Tuning an antibody Fv against a DUF5615 family PIN-like protein

The target, from a Dehalococcoidia bacterium: MTAVRFMLDEHIHKGVAAGLRREGIESATVHELGRRTASDASHLEFGRQAGWVLVTFDGRLVGLATAMPEHAGVVLGRDQVHSVGQLVRSLAAIAAAQTMESFRSRVLYL

The starting Fv: VH: EVQLVQSGAEVKKPGASVKVSCKASGYTFIIYNIYWVRQAPGQGLEWIGEIYPVTDLTNFNEKFKSRATLTVDTSTSTAYLELSSLRSEDTAVYYCARQPDPYYWGQGTLVTVSS VL: DIQMTQSPSSLSASVGDRVTITCKASQNIDVLLAWFQQKPGKAPKGLIYSATSLESGVPSRFSGSGSGTDFTLTISSLQPEDFATYYCQQYDDVPFTFGQGTKVEIK

The two are predicted to dock like this:
Amino acid sequence: MTAVRFMLDEHIHKGVAAGLRREGIESATVHELGRRTASDASHLEFGRQAGWVLVTFDGRLVGLATAMPEHAGVVLGRDQVHSVGQLVRSLAAIAAAQTMESFRSRVLYL
Amino acid sequence: EVQLVQSGAEVKKPGASVKVSCKASGYTFIIYNIYWVRQAPGQGLEWIGEIYPVTDLTNFNEKFKSRATLTVDTSTSTAYLELSSLRSEDTAVYYCARQPDPYYWGQGTLVTVSS
Amino acid sequence: DIQMTQSPSSLSASVGDRVTITCKASQNIDVLLAWFQQKPGKAPKGLIYSATSLESGVPSRFSGSGSGTDFTLTISSLQPEDFATYYCQQYDDVPFTFGQGTKVEIK
Repeated sequence: MTAVRFMLDEHIHKGVAAGLRREGIESATVHELGRRTASDASHLEFGRQAGWVLVTFDGRLVGLATAMPEHAGVVLGRDQVHSVGQLVRSLAAIAAAQTMESFRSRVLYL
Repeated sequence: EVQLVQSGAEVKKPGASVKVSCKASGYTFIIYNIYWVRQAPGQGLEWIGEIYPVTDLTNFNEKFKSRATLTVDTSTSTAYLELSSLRSEDTAVYYCARQPDPYYWGQGTLVTVSS
Repeated sequence: DIQMTQSPSSLSASVGDRVTITCKASQNIDVLLAWFQQKPGKAPKGLIYSATSLESGVPSRFSGSGSGTDFTLTISSLQPEDFATYYCQQYDDVPFTFGQGTKVEIK
């Protein structure tokens, strides 16, 4: 059973990654992974191959993900709804309740 | 098996309050938002609001914001809707539902408001 | 608020017919749309989530399509148990509004 780790797209405040790391949860921004200019579809495929749950505010990624035979999981948040702290708490709860295996090909909405 | 089991039917007078419970089982309660929806007799579905169990963050349809309170008890995996200052037009079946992917619905709770 | 407009409001069809119900959002909601079936006196039942994804246990004669603003629920071969009212709901932005419903009656 592999612990959930989160890849945060460029619209997610970097404080979320820092907050998750303080909780002992592996997380990285797309910038930290060298993927700043990569397409949405390539983020999903990278996550599938390298084992990263994608966190995004972009509903288009849900459409792309549901068209894939499988993916590593997506969390769709809503911009302007969650504070940095609230998003960290929600993602930490997901990481505590799930594994990379149990979250595979799931989409969860915040 | 995912289940959302709601409290029984209520009869209330105008001006009273009602509190409907929704007990969840079969999934990890704290990571899914709970929606509340109502349906007046012969009418369509009306979204009331949602609650995020981990953070207690709530969002409401503005129509209900001044009269509705949403809470959760994570120790019993139960969500609550309280609606105050009831009027006859609040007569409806009230549903809890778990956020999509996929959706699950409670069985509904009839609330009747009459003099 | 995002308005969801369903067409038609009601329809009559025969067993075996192909039935199409449309739902139009007043703004782009990507694929953040669900379809529900509701029979009289019962809670709604989920059919489709994310515009096109069939919920577990739902017969394959149900399908969803569309993205953006225009969405369609199709029943490829109507069965007697498909008598119901069908609703779409967007879950892109609060409040998560429903269409007004489409009542499907068998001739």

The site spans helix residues such as V62, T66, R89 and A93, the strand from R106 to L110, and loop residues including D58, R78 and H82. Binder residues carry H: or L: for the heavy or light chain, numbered sequentially along each; target residues have no prefix. Every structure and outcome here is computed, and nothing was measured. Each round edits the parent, the best design so far.

What do H:T55A and H:D101E do to predicted binding? They impair it severely, and no reliable pose emerges. In CDR-H2, H:T55 rests against Q86 and R89, which a smaller alanine may not reach. In CDR-H3, H:D101 only grazes R106 and V107. Either edit could be responsible.

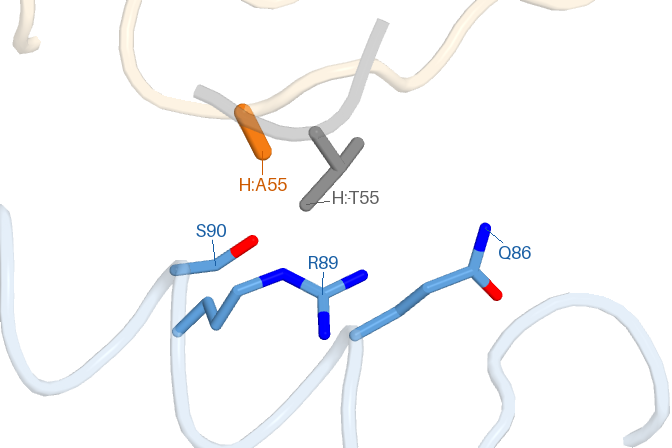
H:T55A beside Q86, R89 and S90, with the old side chain gray, the new one orange and target residues blue. The close-ups each come from a single predicted structure, whose polar contacts are dashed; the description keeps to bonds found in a majority of the models.

Is the variant with L:D30E and L:S53K predicted to improve on the parent? Yes, and both edits are kept. In CDR-L1, glutamate still packs on G59 and R60 but no longer sits close to the like-charged D58. In CDR-L2, the longer lysine turns a glancing touch on T66 into packing. Both plausibly help, although L:S50 loses its hydrogen bond to Y109 and L:F96 leaves R78.

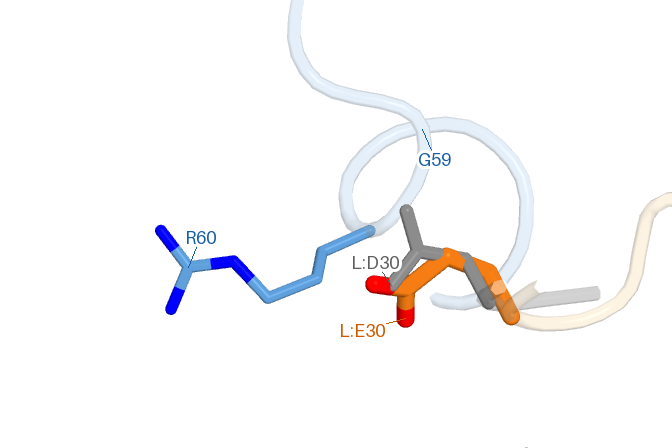
L:D30E with G59 and R60.

How is predicted binding affected by H:Y32R, H:Y52R and H:V54T? Very negatively, with no dependable pose. In the parent, H:Y32 hydrogen-bonds to R106, H:Y52 hydrogen-bonds to R78, and H:V54 packs on R89. Setting new arginines against the target's own probably causes repulsion.

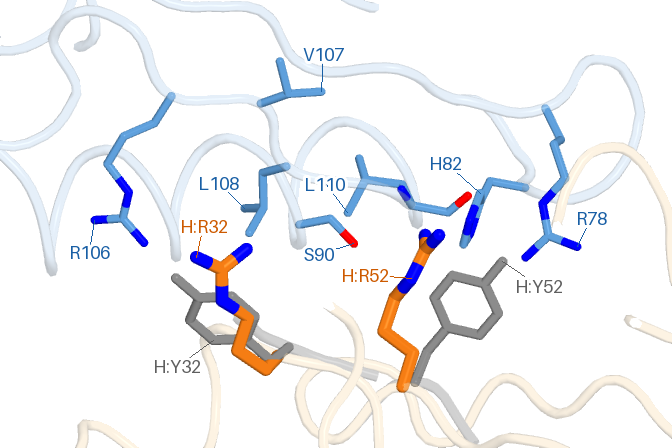
H:Y52R and H:Y32R overlaid on the parent's pose, near R78, H82, R106 and L108.

What do H:I31M and L:Y91I do to modelled binding? They weaken it. In CDR-H1, methionine keeps I94, Q98 and L108 and reaches F103, but gives up A93 and A97. In CDR-L3, isoleucine still packs on Y109, yet H:D101 loses the hydrogen bond and packing it has there in the parent. New contacts elsewhere apparently fail to compensate.

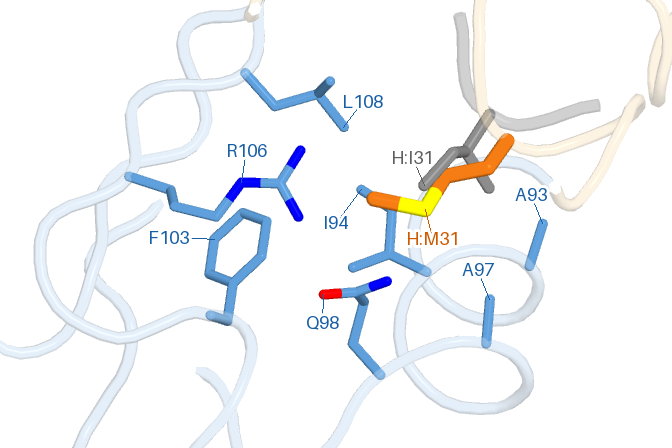
H:I31M among A93, I94, A97, Q98, F103 and L108.

Are L:E30D and L:V94L predicted to be an improvement? No, a large step backward, without a trustworthy pose. Aspartate may restore the repulsion with D58, but the starting design docks with it. That casts suspicion on the bulkier leucine in CDR-L3, where L:V94 just brushes R78.

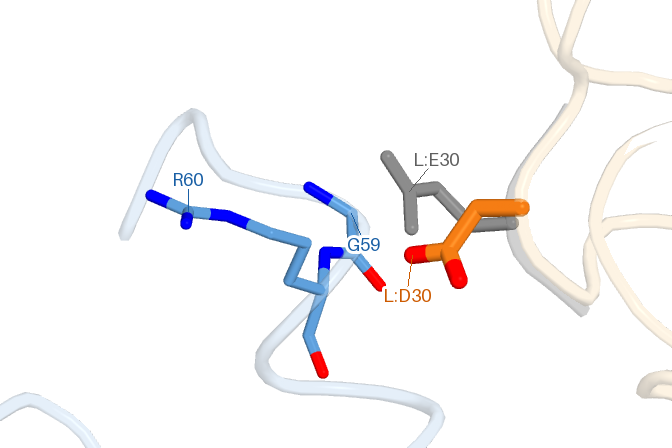
L:E30D overlaid on the parent's pose, by G59 and R60.

How do L:E30H and L:Y91M affect expected binding? Negatively. Histidine keeps G59 but loses R60, while methionine lets go of Y109. H:D101 again loses its hold on Y109, suggesting that the L:Y91 ring helps organize this patch.

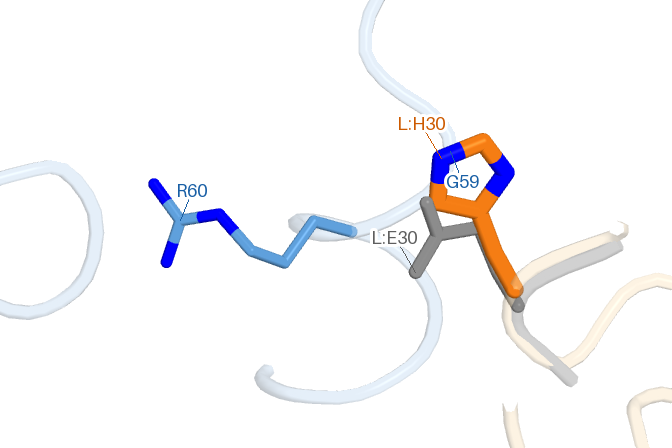
L:E30H next to G59 and R60.

What do H:Y32R and H:Y52W do to predicted binding? They impair it greatly. Arginine still packs on L108, but faces R106 with a like charge where tyrosine made a hydrogen bond. Tryptophan packs on R78, H82 and L110 but loses the hydrogen bonds to R78 and the L110 backbone. The tyrosines seem to supply polar contacts that bulk cannot replace.

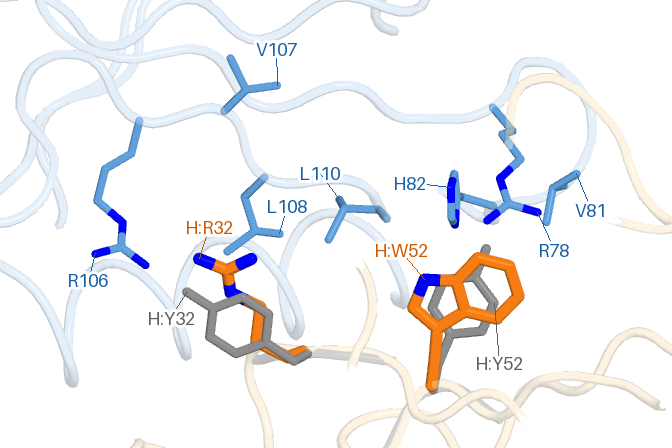
H:Y52W and H:Y32R with R78, H82, R106, L108 and L110.

Is the variant with H:N59Q and L:V94I predicted to beat the parent? No, it falls far behind and has no convincing pose. Both original residues lightly touch R78, and H:N59 also skims V81. Each edit adds a carbon, so crowding is possible, though such faint contacts cannot settle it.

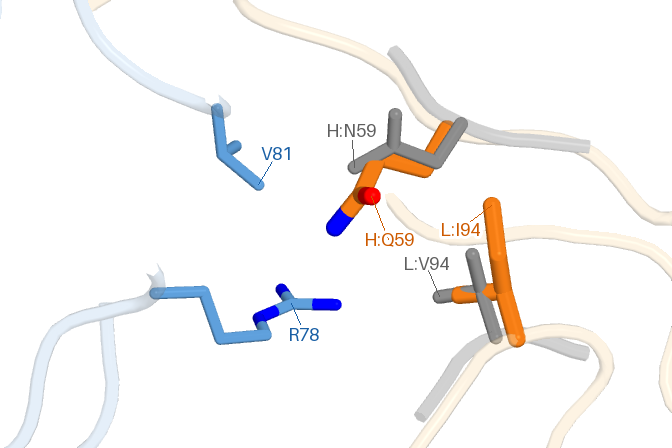
H:N59Q and L:V94I overlaid on the parent's pose, near R78 and V81.

How is modelled binding affected by H:E50D, H:Y52Q and H:D101W? Very negatively; the pose becomes uncertain. The shorter aspartate may miss the salt bridge that H:E50 makes with R78. Glutamine removes the ring lying against H82 and L110, and tryptophan replaces a small hydrogen-bonding partner of Y109. Any of these could be costly.

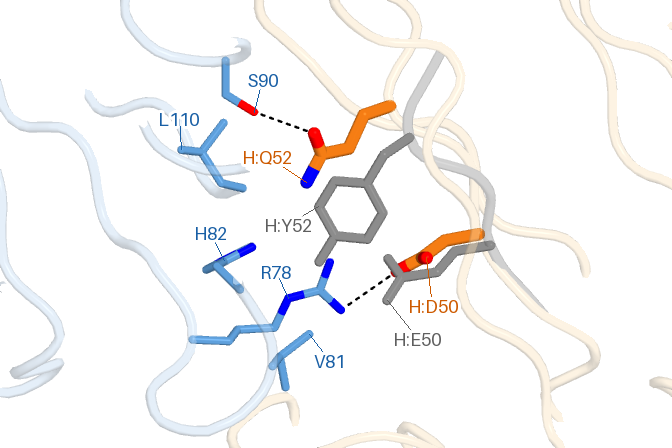
H:Y52Q and H:E50D near R78, H82 and L110.

What do H:P100K and L:V31T do to expected binding? They damage it badly, leaving no reliable pose. H:P100 hardly touches Y109, but proline may hold CDR-H3 in shape. Threonine puts a hydroxyl where L:V31 packs on V62 and G63, a surface that probably prefers nonpolar partners.

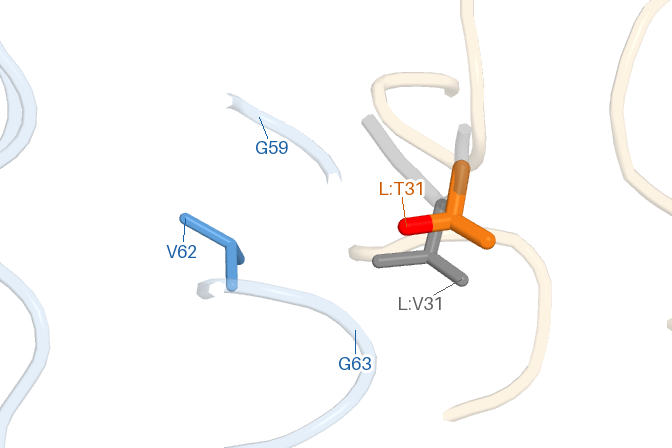
L:V31T beside G59, V62 and G63.

Are H:N33A and L:E30Y predicted to improve on the parent? Yes, and both carry forward. Alanine drops the asparagine's faint contacts with R78, Y109 and L110. Tyrosine packs on G59 and R60 as glutamate did, perhaps more favorably with a broad, uncharged ring near D58. The contacts alone do not explain the gain, since H:I31 also loses A97 and H:Y52 loses its bond to the L110 backbone.

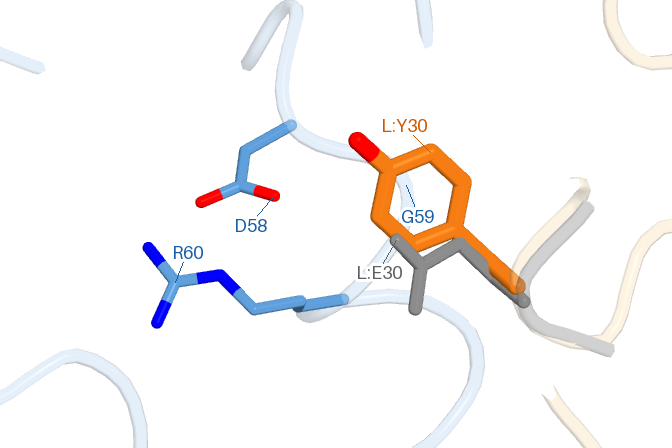
L:E30Y with D58, G59 and R60.

How is predicted binding affected by H:I34M, H:Y103F and L:T52S? Positively, and this variant becomes the parent. Neither heavy-chain position contacts the target steadily before or after, and serine grazes T66 just as threonine did. The contacts offer no explanation; an indirect effect on loop support is possible.

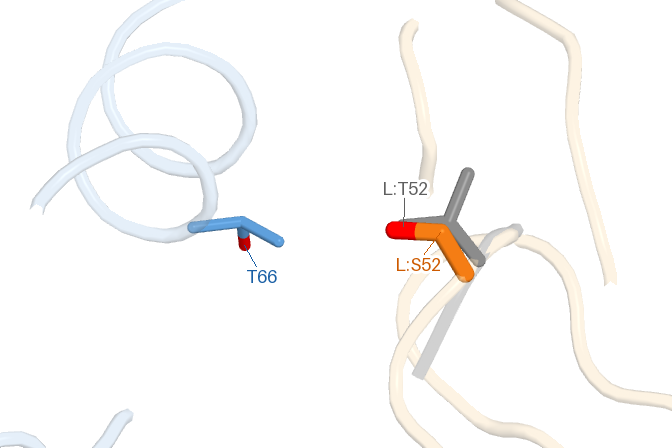
L:T52S near T66.

What do H:T28L, H:D101I and L:Y91M do to computed binding? They impair it sharply, and no credible pose remains. H:T28 packs on A97, while H:D101 and L:Y91 both pack on Y109. Replacing two partners of Y109 at once may be the main harm.

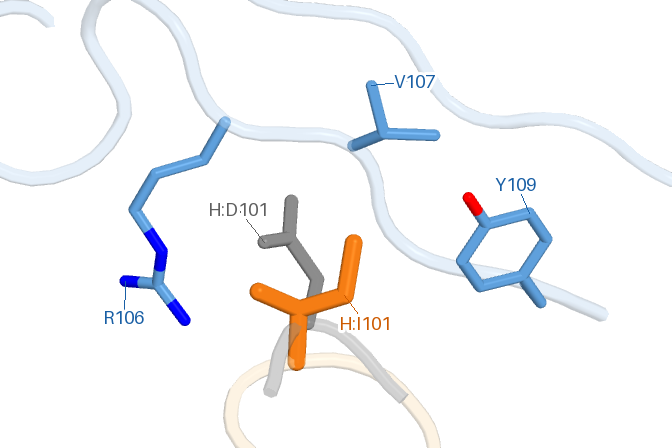
H:D101I overlaid on the parent's pose, by R106, V107 and Y109.

Is the variant with H:I30M and H:E50N predicted to be an improvement? No, a step backward. Methionine loses a marginal touch on A93, and neutral asparagine loses the salt bridge to R78. The missing charge is the likelier cause, and nearby H:Y52 and H:L57 also slip from H82 and V81.

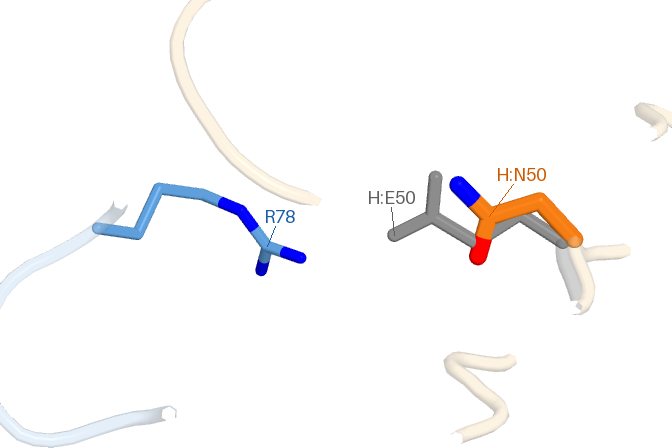
H:E50N with R78.

How do H:T55D and L:S50N affect predicted binding? Very negatively. Aspartate trades packing on Q86 and R89 for a salt bridge to R89, and asparagine turns a light touch on Y109 into a hydrogen bond. H:L57 loses V81. The new polar bonds may not repay the lost packing and the cost of shedding water.

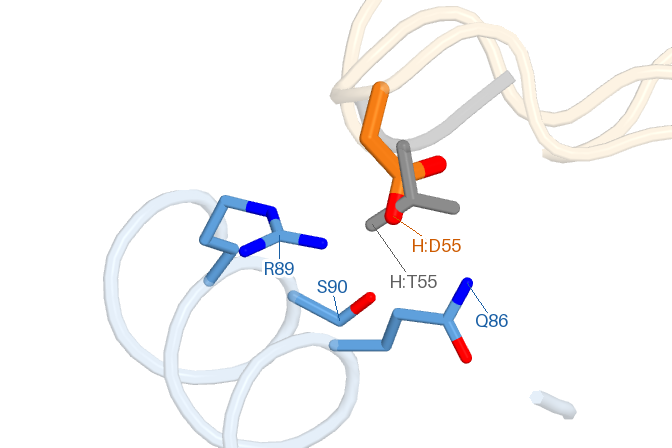
H:T55D beside Q86, R89 and S90.

What do H:L57I and H:Q99I do to modelled binding? They weaken it greatly. H:I57 keeps H82 but shifts from V81 to Q86. In CDR-H3, H:I99 still packs on Y109 but cannot make glutamine's hydrogen bond to its backbone, which may be an important anchor.

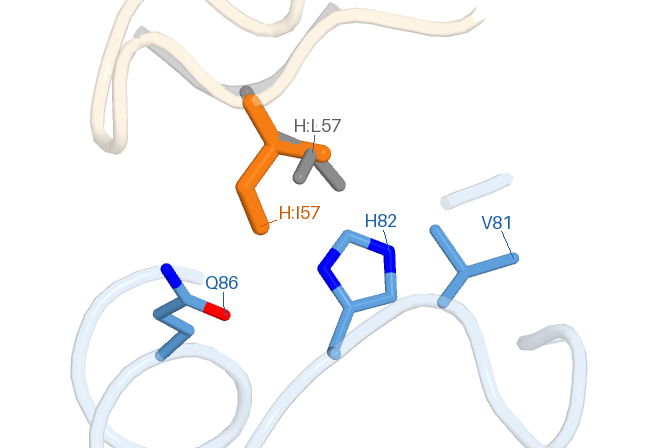
H:L57I among V81, H82 and Q86.

The best design carries H:N33A, H:I34M, H:Y103F, L:D30Y, L:T52S and L:S53K. It has a confidently modelled interface and is predicted to bind far better than the start.

Its sequence: VH: EVQLVQSGAEVKKPGASVKVSCKASGYTFIIYAMYWVRQAPGQGLEWIGEIYPVTDLTNFNEKFKSRATLTVDTSTSTAYLELSSLRSEDTAVYYCARQPDPFYWGQGTLVTVSS VL: DIQMTQSPSSLSASVGDRVTITCKASQNIYVLLAWFQQKPGKAPKGLIYSASKLESGVPSRFSGSGSGTDFTLTISSLQPEDFATYYCQQYDDVPFTFGQGTKVEIK

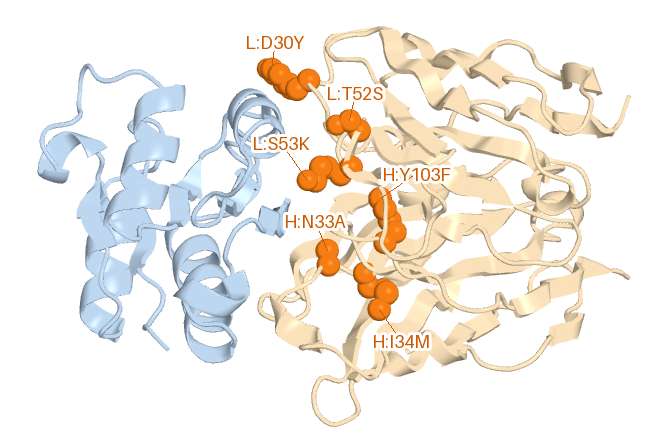
The final complex, with the target pale blue, the binder pale orange and side chains that differ from the start as orange spheres.

Because edits always come in groups, preferences at single positions are inferences. The predictions favor meeting the target's arginines with the long acid H:E50 and with H:Y52 at R78, and with H:Y32 at R106. Around Y109 they favor the backbone hydrogen bond from H:Q99, the ring of L:Y91, and packing by H:P100, H:D101 and L:L32.

Elsewhere they favor close packing: branched nonpolar H:I31 at A93 and I94, H:L57 at V81 and H82, L:V31 at V62, and H:V54 with a neutral H:T55 at R89. The light chain does best with tyrosine over G59 and R60 and lysine reaching T66. The predictions argue against positive charge facing R78 or R106, aspartate beside D58, extra bulk at L:V94, and trading established packing for new polar bonds.